# A nanobody against an OmpR/PhoB-type domain

The target is an OmpR/PhoB-type domain-containing protein from Betaproteobacteria.

Target sequence: MAFFIRLELQSQLPVCASWSRTMPSPSPLAEPVPAGRRLRFAGWTLDTGNRTLHHPDGQATRLSRSAHALLTAFLEHPFETLSRERLSSALLRDYTADDRLIDVHVSQIRRRLGRRNDGGAYIRTLRSEGYVFIVPVDVE

Starting nanobody: EVQLVESGGGLVQAGGSLRLSCVASGITISGRPLAWYRQPPGNERDWVATIGGSFTYYADSVKGRFTVSRDNAKNTLYLQMNSLEPEDTATYYCWDYRLRIWGQGTLVTVSS

In silico complex, binder last:
């Protein structure tokens, strides 16, 4: 038998003045992403300031510039389909007719991330459309 | 100006059902990745569900009980919550991934 004791909050008085640091901002947000932001997903952390990817177990690996740029693009646009052209632009390169360079980079990121604890993937391929990052991301 | 406005929260008995709404203005939600998050009292905000294009994604704690959907004609995101448990008590927020904006939240209280 579970006893559910209602806190003072459930007496219909919101205690907004004591809200935690995790309360949302009510204002519309500009989209500045300053250098050095930390992006968290499924226990991983990407530190964009030093291109370091922190494994949930605590190990850290420095990413190549291309791996960092591509992973950052995914983490800034979770659940959004990113075409090979958009991903190529994230590498600060002109779009090329041969998009297989993007496929190689995505494959390398997939290998580095492995599988989630539930056996699921981090990046889904949408045939003829591109790729989508399918894990929620928190920006610090 | 873009706004997300949640509604439909309230007090419900354990085992009950509730449907939350998030009405968007200033954007068209069709095809946009949108999510529900919740913040239990005194805790950090947790991801609940995402609808992105034609796919839906759920946190393990709500799979099989919650359904995210959208009505493009009403520009509204929904969260259907069934088999509610006291642990589902939280303020529920909708989130737009492209603009990175939150709604104001709607409180759901599940009593045992």
């Amino acid at each position: 038998m579970a006893f559910f004791i209602r806190l003072e909050l459930q007496s219909q008085l919101p205690v907004c003045a004591s809200w935690s640091r995790t309360m949302p901002s009510p204002s519309p947000l500009a989209e500045p992403v300053p250098a050095g932001r930390r992006l968290r997903f499924a226990g991983w952390t990407l530190d964009t300031g030093n291109r370091t990817l922190h494994h949930p177990d605590g190990q850290a690996t420095r990413l190549s510039r291309s791996a960092h740029a591509l992973l950052t693009a995914f983490l800034e646009h979770p659940f959004e389909t990113l075409s090979r052209e958009r991903l190529s632009s994230a590498l600060l390169r002109d779009y090329t007719a041969d998009d297989r360079l993007i496929d190689v980079h995505v494959s390398q990121i997939r290998r580095r991330l492995g599988r989630r604890n539930d056996g699921g993937a981090y990046i889904r391929t949408l045939r003829s459309e591109g790729y989508v990052f399918i894990v929620p991301v928190d920006v610090e | 100006e873009v706004q997300l406005v949640e509604s439909g929260g309230g007090l419900v008995q354990a085992g009950g059902s509730l449907r939350l709404s998030c009405v968007a203005s200033g954007i068209t939600i069709s095809g946009r990745p949108l999510a529900w998050y919740r913040q239990p009292p005194g805790n950090e905000r947790d991801w609940v569900a995402t609808i992105g294009g034609s796919f839906t994604y759920y946190a393990d704690s709500v799979k099989g009980r919650f359904t995210v959907s959208r009505d493009n004609a009403k520009n509204t995101l929904y969260l259907q919550m069934n088999s509610l448990e006291p642990e589902d008590t939280a303020t529920y927020y909708c989130w737009d991934y492209r603009l990175r904006i939150w709604g104001q939240g709607t409180l759901v209280t599940v009593s045992s």

Every structure and every effect on binding here is a computational judgement of a modelled interface, not a measurement.

## 1. p.Thr50Leu and p.Arg98Tyr

Under p.Thr50Leu and p.Arg98Tyr, predicted binding is far worse than for the parent, the best design so far. In the starting nanobody, Thr50 in CDR2 rests against target Phe79, and Arg98 in CDR3 forms a salt bridge with target Glu80. The mutant has no reliable placement. Added bulk or lost charge could be responsible.

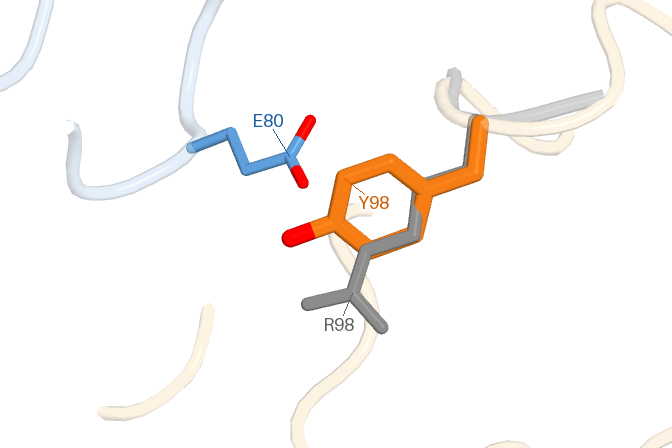
Binder p.Arg98Tyr near target Glu80, overlaid on the parent's pose, with the old side chain gray, the new one orange and target residues blue. Only one of the repeated predictions is pictured each time, with dashes for its possible hydrogen bonds; the discussion ignores those that don't recur across predictions.

## 2. p.Ile101Gly

With p.Ile101Gly, the binder is expected to bind less tightly. Its Ile101 makes no consistent target contact, so contacts don't explain why the pose becomes uncertain. Glycine may loosen CDR3.

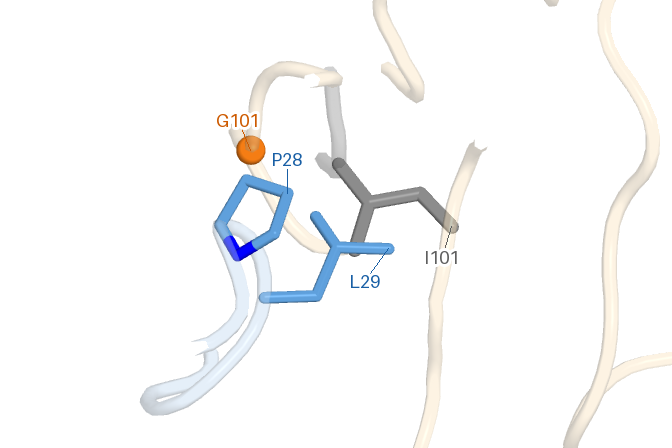
Binder p.Ile101Gly with target Pro28 and Leu29.

## 3. p.Pro33Asp and p.Tyr97Phe

Honestly, the p.Pro33Asp, p.Tyr97Phe mutant looks like a big step backward in the model. The parent's Pro33 in CDR1 touches target Phe79, while its Tyr97 in CDR3 covers Pro78 and Phe79. No convincing pose remains. An aspartate near target Glu80 could be repelled, but the missing tyrosine hydroxyl may matter too.

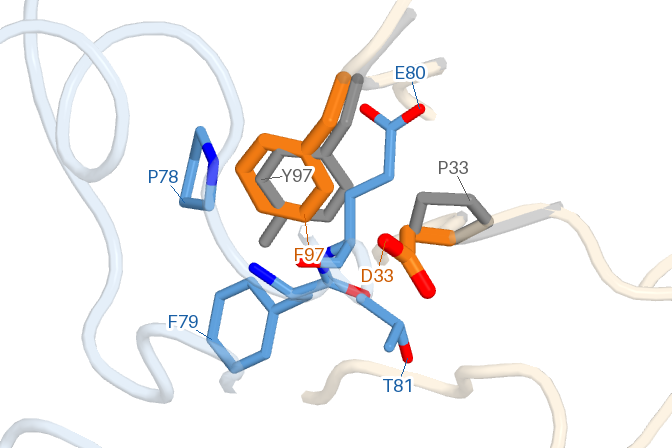
Binder p.Pro33Asp and p.Tyr97Phe on the parent's pose, with target Pro78, Phe79, Glu80 and Thr81.

## 4. p.Tyr57Arg and p.Tyr97Ile

Under p.Tyr57Arg and p.Tyr97Ile, computed binding is much worse. Both binder tyrosines contact target Phe79, with Tyr57 in CDR2 also reaching Ile134. The mutant cannot be placed confidently, plausibly because this nonpolar patch loses its aromatic partners, though neither mutation is isolated.

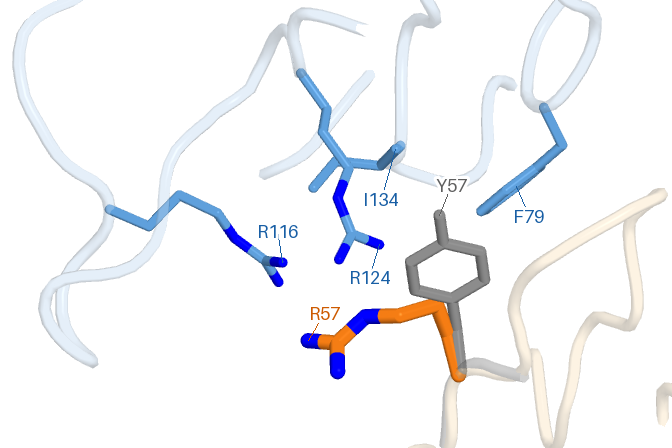
Binder p.Tyr57Arg on the parent's pose, with target Phe79, Arg116, Arg124 and Ile134.

## 5. p.Gly52Asn and p.Phe55Tyr

With p.Gly52Asn and p.Phe55Tyr, both in CDR2, the binder is expected to bind more tightly. Where Gly52 only grazes target Phe79, Asn52 hydrogen-bonds to its backbone. Tyr55 keeps the old phenylalanine's contact with target Leu126 but loses Arg124. The pose shifts, and binder Pro33 leaves Phe79 for Glu80. The new hydrogen bond is an attractive explanation, although this pair cannot apportion credit. The mutant becomes the parent.

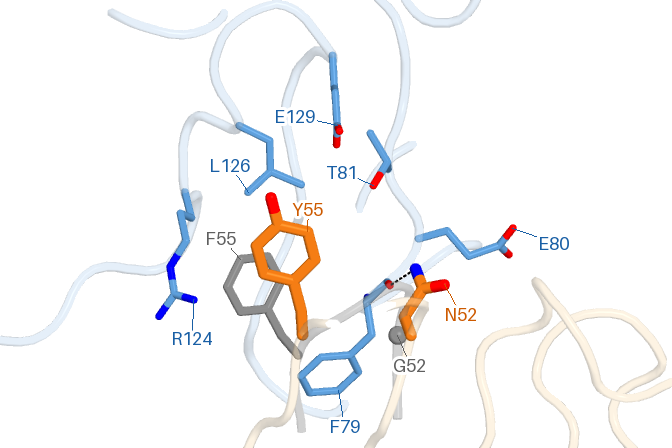
Binder p.Gly52Asn and p.Phe55Tyr with target Phe79, Glu80, Thr81, Arg124, Leu126 and Glu129.

## 6. p.Tyr55Asn

The p.Tyr55Asn mutant looks like a step backward in predicted binding. The parent's ring lies against target Leu126, whereas asparagine makes no lasting contact and the pose moves. A short polar side chain is presumably poor cover for a leucine.

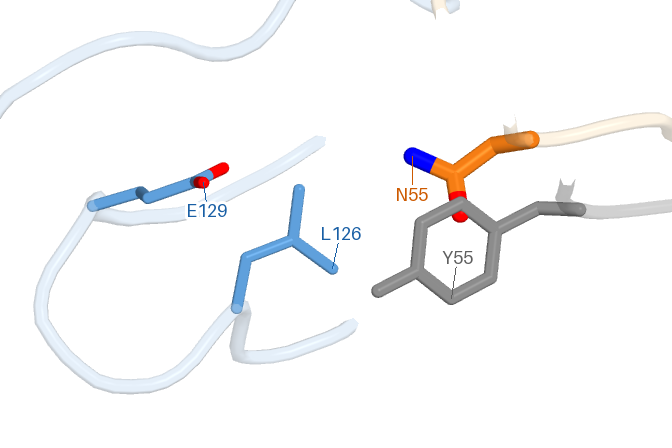
Binder p.Tyr55Asn with target Leu126 and Glu129.

## 7. p.Thr50Tyr

Under p.Thr50Tyr, modelled binding is far worse. The binder's compact threonine sits against target Phe79, and tyrosine in its place leaves no dependable pose. This single mutation suggests there is little spare room here.

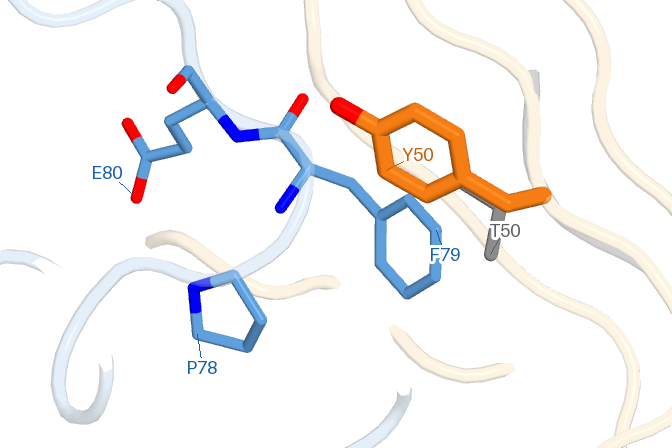
Binder p.Thr50Tyr on the parent's pose, with target Pro78, Phe79 and Glu80.

## 8. p.Thr50Phe and p.Tyr97Arg

With p.Thr50Phe and p.Tyr97Arg, the binder is expected to bind much less tightly. Both original side chains contact target Phe79, and the mutant finds no convincing placement. A ring at binder position 50 might suffice to explain this, as in the previous mutant, so we learn little about Arg97.

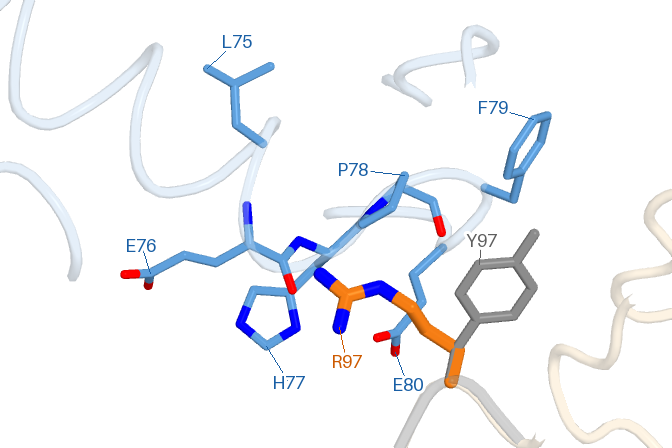
Binder p.Tyr97Arg on the parent's pose, with target residues Leu75 through Glu80.

## 9. p.Pro33Ala and p.Tyr55His

The p.Pro33Ala, p.Tyr55His mutant comes out as a setback in the prediction. The binder adopts a different pose, with Ala33 just brushing target Phe79 where proline leaned on Glu80. His55 still contacts target Leu126, so keeping that contact is not enough. Either smaller side chain could contribute.

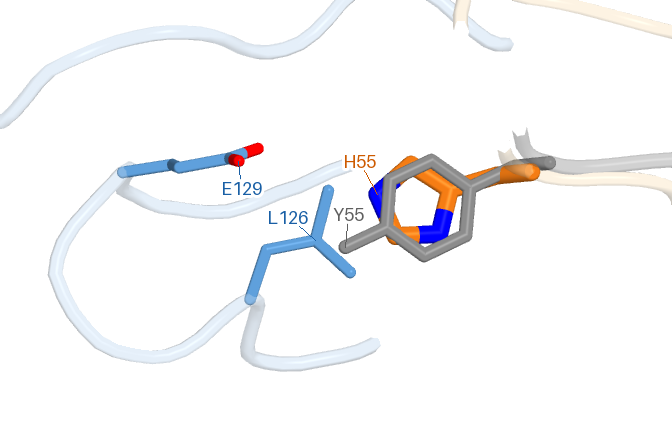
Binder p.Tyr55His with target Leu126 and Glu129.

## 10. p.Tyr55Asn and p.Leu99Phe

Under p.Tyr55Asn and p.Leu99Phe, predicted binding is worse. In a shifted pose, binder Asn55 retains only a trace of the tyrosine's contact with target Leu126. In CDR3, Leu99 has no regular partner, and Phe99 merely skims target Ser25. It apparently cannot offset Asn55, which is unfavorable alone.

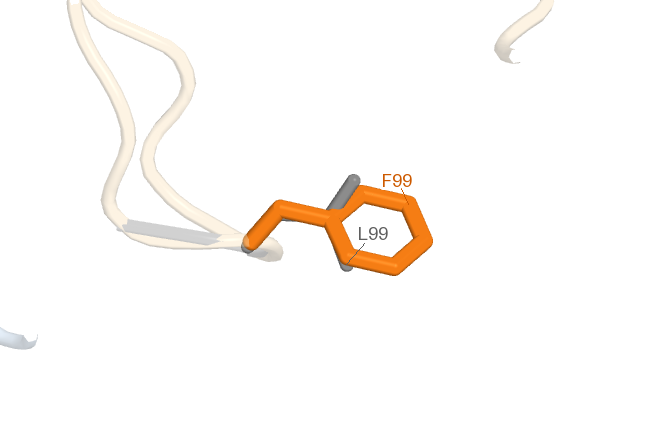
Binder p.Leu99Phe, with the parent laid onto the new pose and no target residue close enough to draw.

## 11. p.Pro33Ser

With p.Pro33Ser, the binder is expected to bind more tightly. Proline rests on target Glu80 but cannot donate a hydrogen bond; serine can, and bonds to the Phe79 backbone. As the pose adjusts, binder Tyr55 regains target Arg124, Tyr57 hydrogen-bonds to that arginine, and Tyr97 reaches Glu80. A small polar residue seems to seat the whole interface better. This mutant becomes the parent.

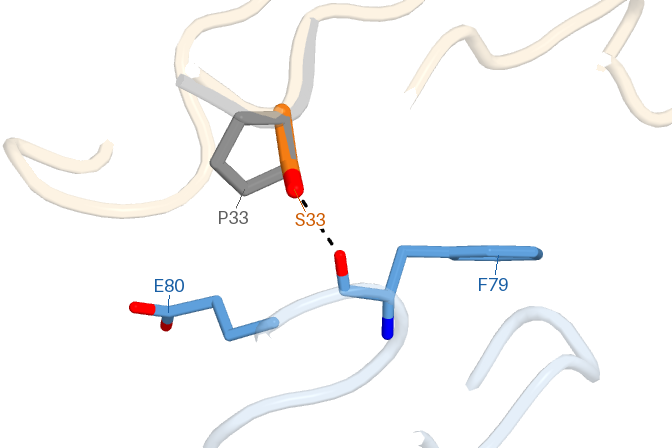
Binder p.Pro33Ser with target Phe79 and Glu80, the previous parent laid onto the new pose.

## 12. p.Arg98Tyr

Honestly, the p.Arg98Tyr mutant looks like a step backward in the model. By now binder Arg98 makes only glancing contact with target Glu80, as does tyrosine in a shifted pose. Contacts don't explain the loss, though longer-range attraction to the glutamate might.

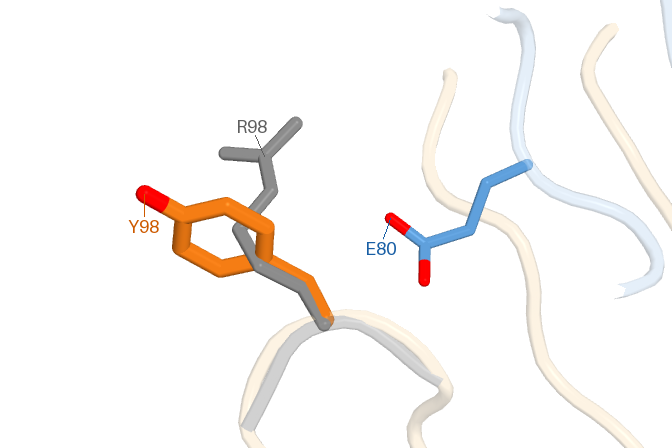
Binder p.Arg98Tyr with target Glu80, the parent laid onto the new pose.

## 13. p.Ser33Arg and p.Tyr97Gln

Under p.Ser33Arg and p.Tyr97Gln, computed binding is far worse. The pose changes, and binder Arg33 trades serine's backbone hydrogen bond for a salt bridge with target Glu80. Gln97 hydrogen-bonds to the target's Pro78 backbone but gives up the tyrosine's broad contact across Pro78, Phe79 and Glu80. The new polar interactions apparently do not repay what the pair removes.

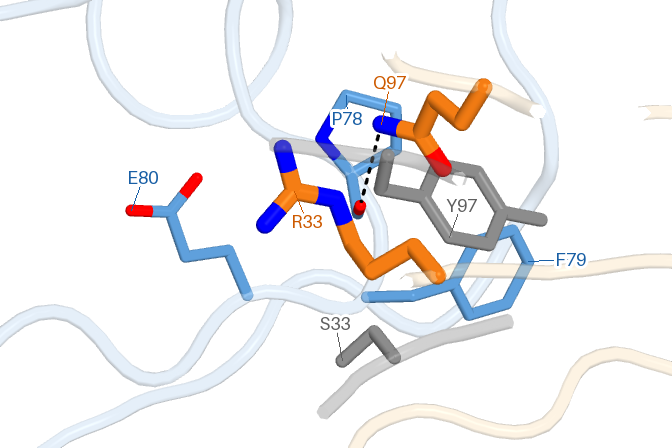
Binder p.Ser33Arg and p.Tyr97Gln with target Pro78, Phe79 and Glu80.

## 14. p.Thr50Glu

With p.Thr50Glu, the binder is expected to bind far less tightly. Threonine's contact with target Phe79 disappears, and glutamate finds no stable partner in a different pose. Every replacement tried here is larger than threonine, so crowding is a plausible common cause, perhaps compounded this time by charge.

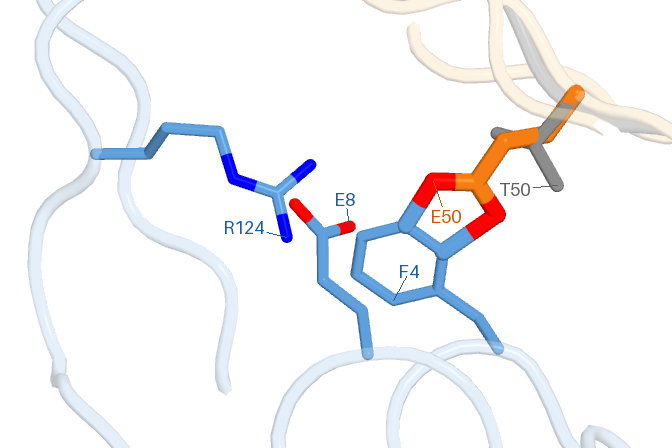
Binder p.Thr50Glu with target Phe4, Glu8 and Arg124, the parent laid onto the new pose.

## 15. p.Asn52Gly

The p.Asn52Gly mutant looks like a large step backward in predicted binding. Restoring glycine removes the binder's hydrogen bond from this position to the target's Phe79 backbone, and no trustworthy pose survives. This isolates Asn52 as important in the current parent, even though the starting nanobody docks without it.

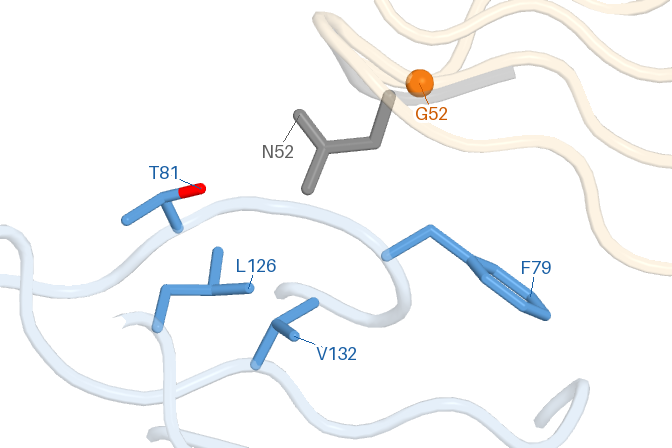
Binder p.Asn52Gly with target Phe79, Thr81, Leu126 and Val132.

## The best design and what the target wants

The best design is mutant 11, carrying p.Pro33Ser, p.Gly52Asn and p.Phe55Tyr. It is predicted to bind far better than the starting nanobody, with moderate confidence in the interface.

Final nanobody: EVQLVESGGGLVQAGGSLRLSCVASGITISGRSLAWYRQPPGNERDWVATINGSYTYYADSVKGRFTVSRDNAKNTLYLQMNSLEPEDTATYYCWDYRLRIWGQGTLVTVSS

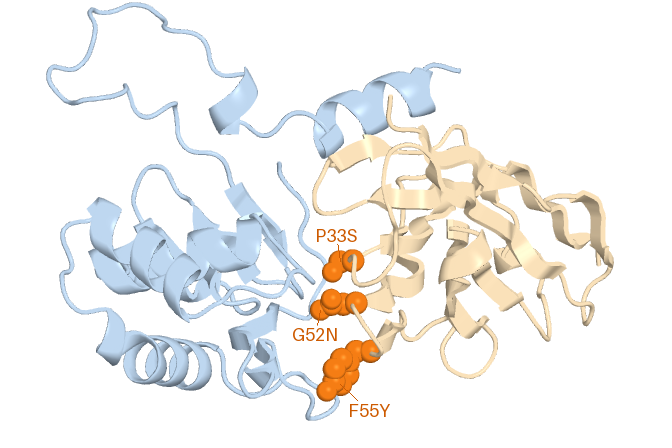
The final complex, with the target pale blue, the binder pale orange and the side chains that differ from the start as orange spheres.

The predictions favor a binder built around the target's Phe79 loop. Small polar side chains, binder Ser33 and Asn52, hydrogen-bond to the Phe79 backbone, while compact Thr50 and aromatic Trp47, Tyr57 and Tyr97 surround the residue. Those aromatics also reach target Pro136, Ile134 and Pro78, respectively. The case for Tyr57 and Tyr97 rests on contacts and double mutants, and Trp47 is untested.

On the neighboring strand, target Arg124 and Leu126 favor a large ring at binder position 55, with Tyr57 adding a hydrogen bond to the arginine. In CDR3, the predictions support keeping Arg98 and Ile101, while the untested Arg100 hydrogen-bonds to the target's Glu76 backbone. Binder Asp60 remains near target Asp118, a possible repulsion that no mutant probes.

The predictions argue against bulk or negative charge at binder position 50, a short polar residue at 55, and glycine at 52 or 101. Charged residues at 33 also fare badly, though only in double mutants.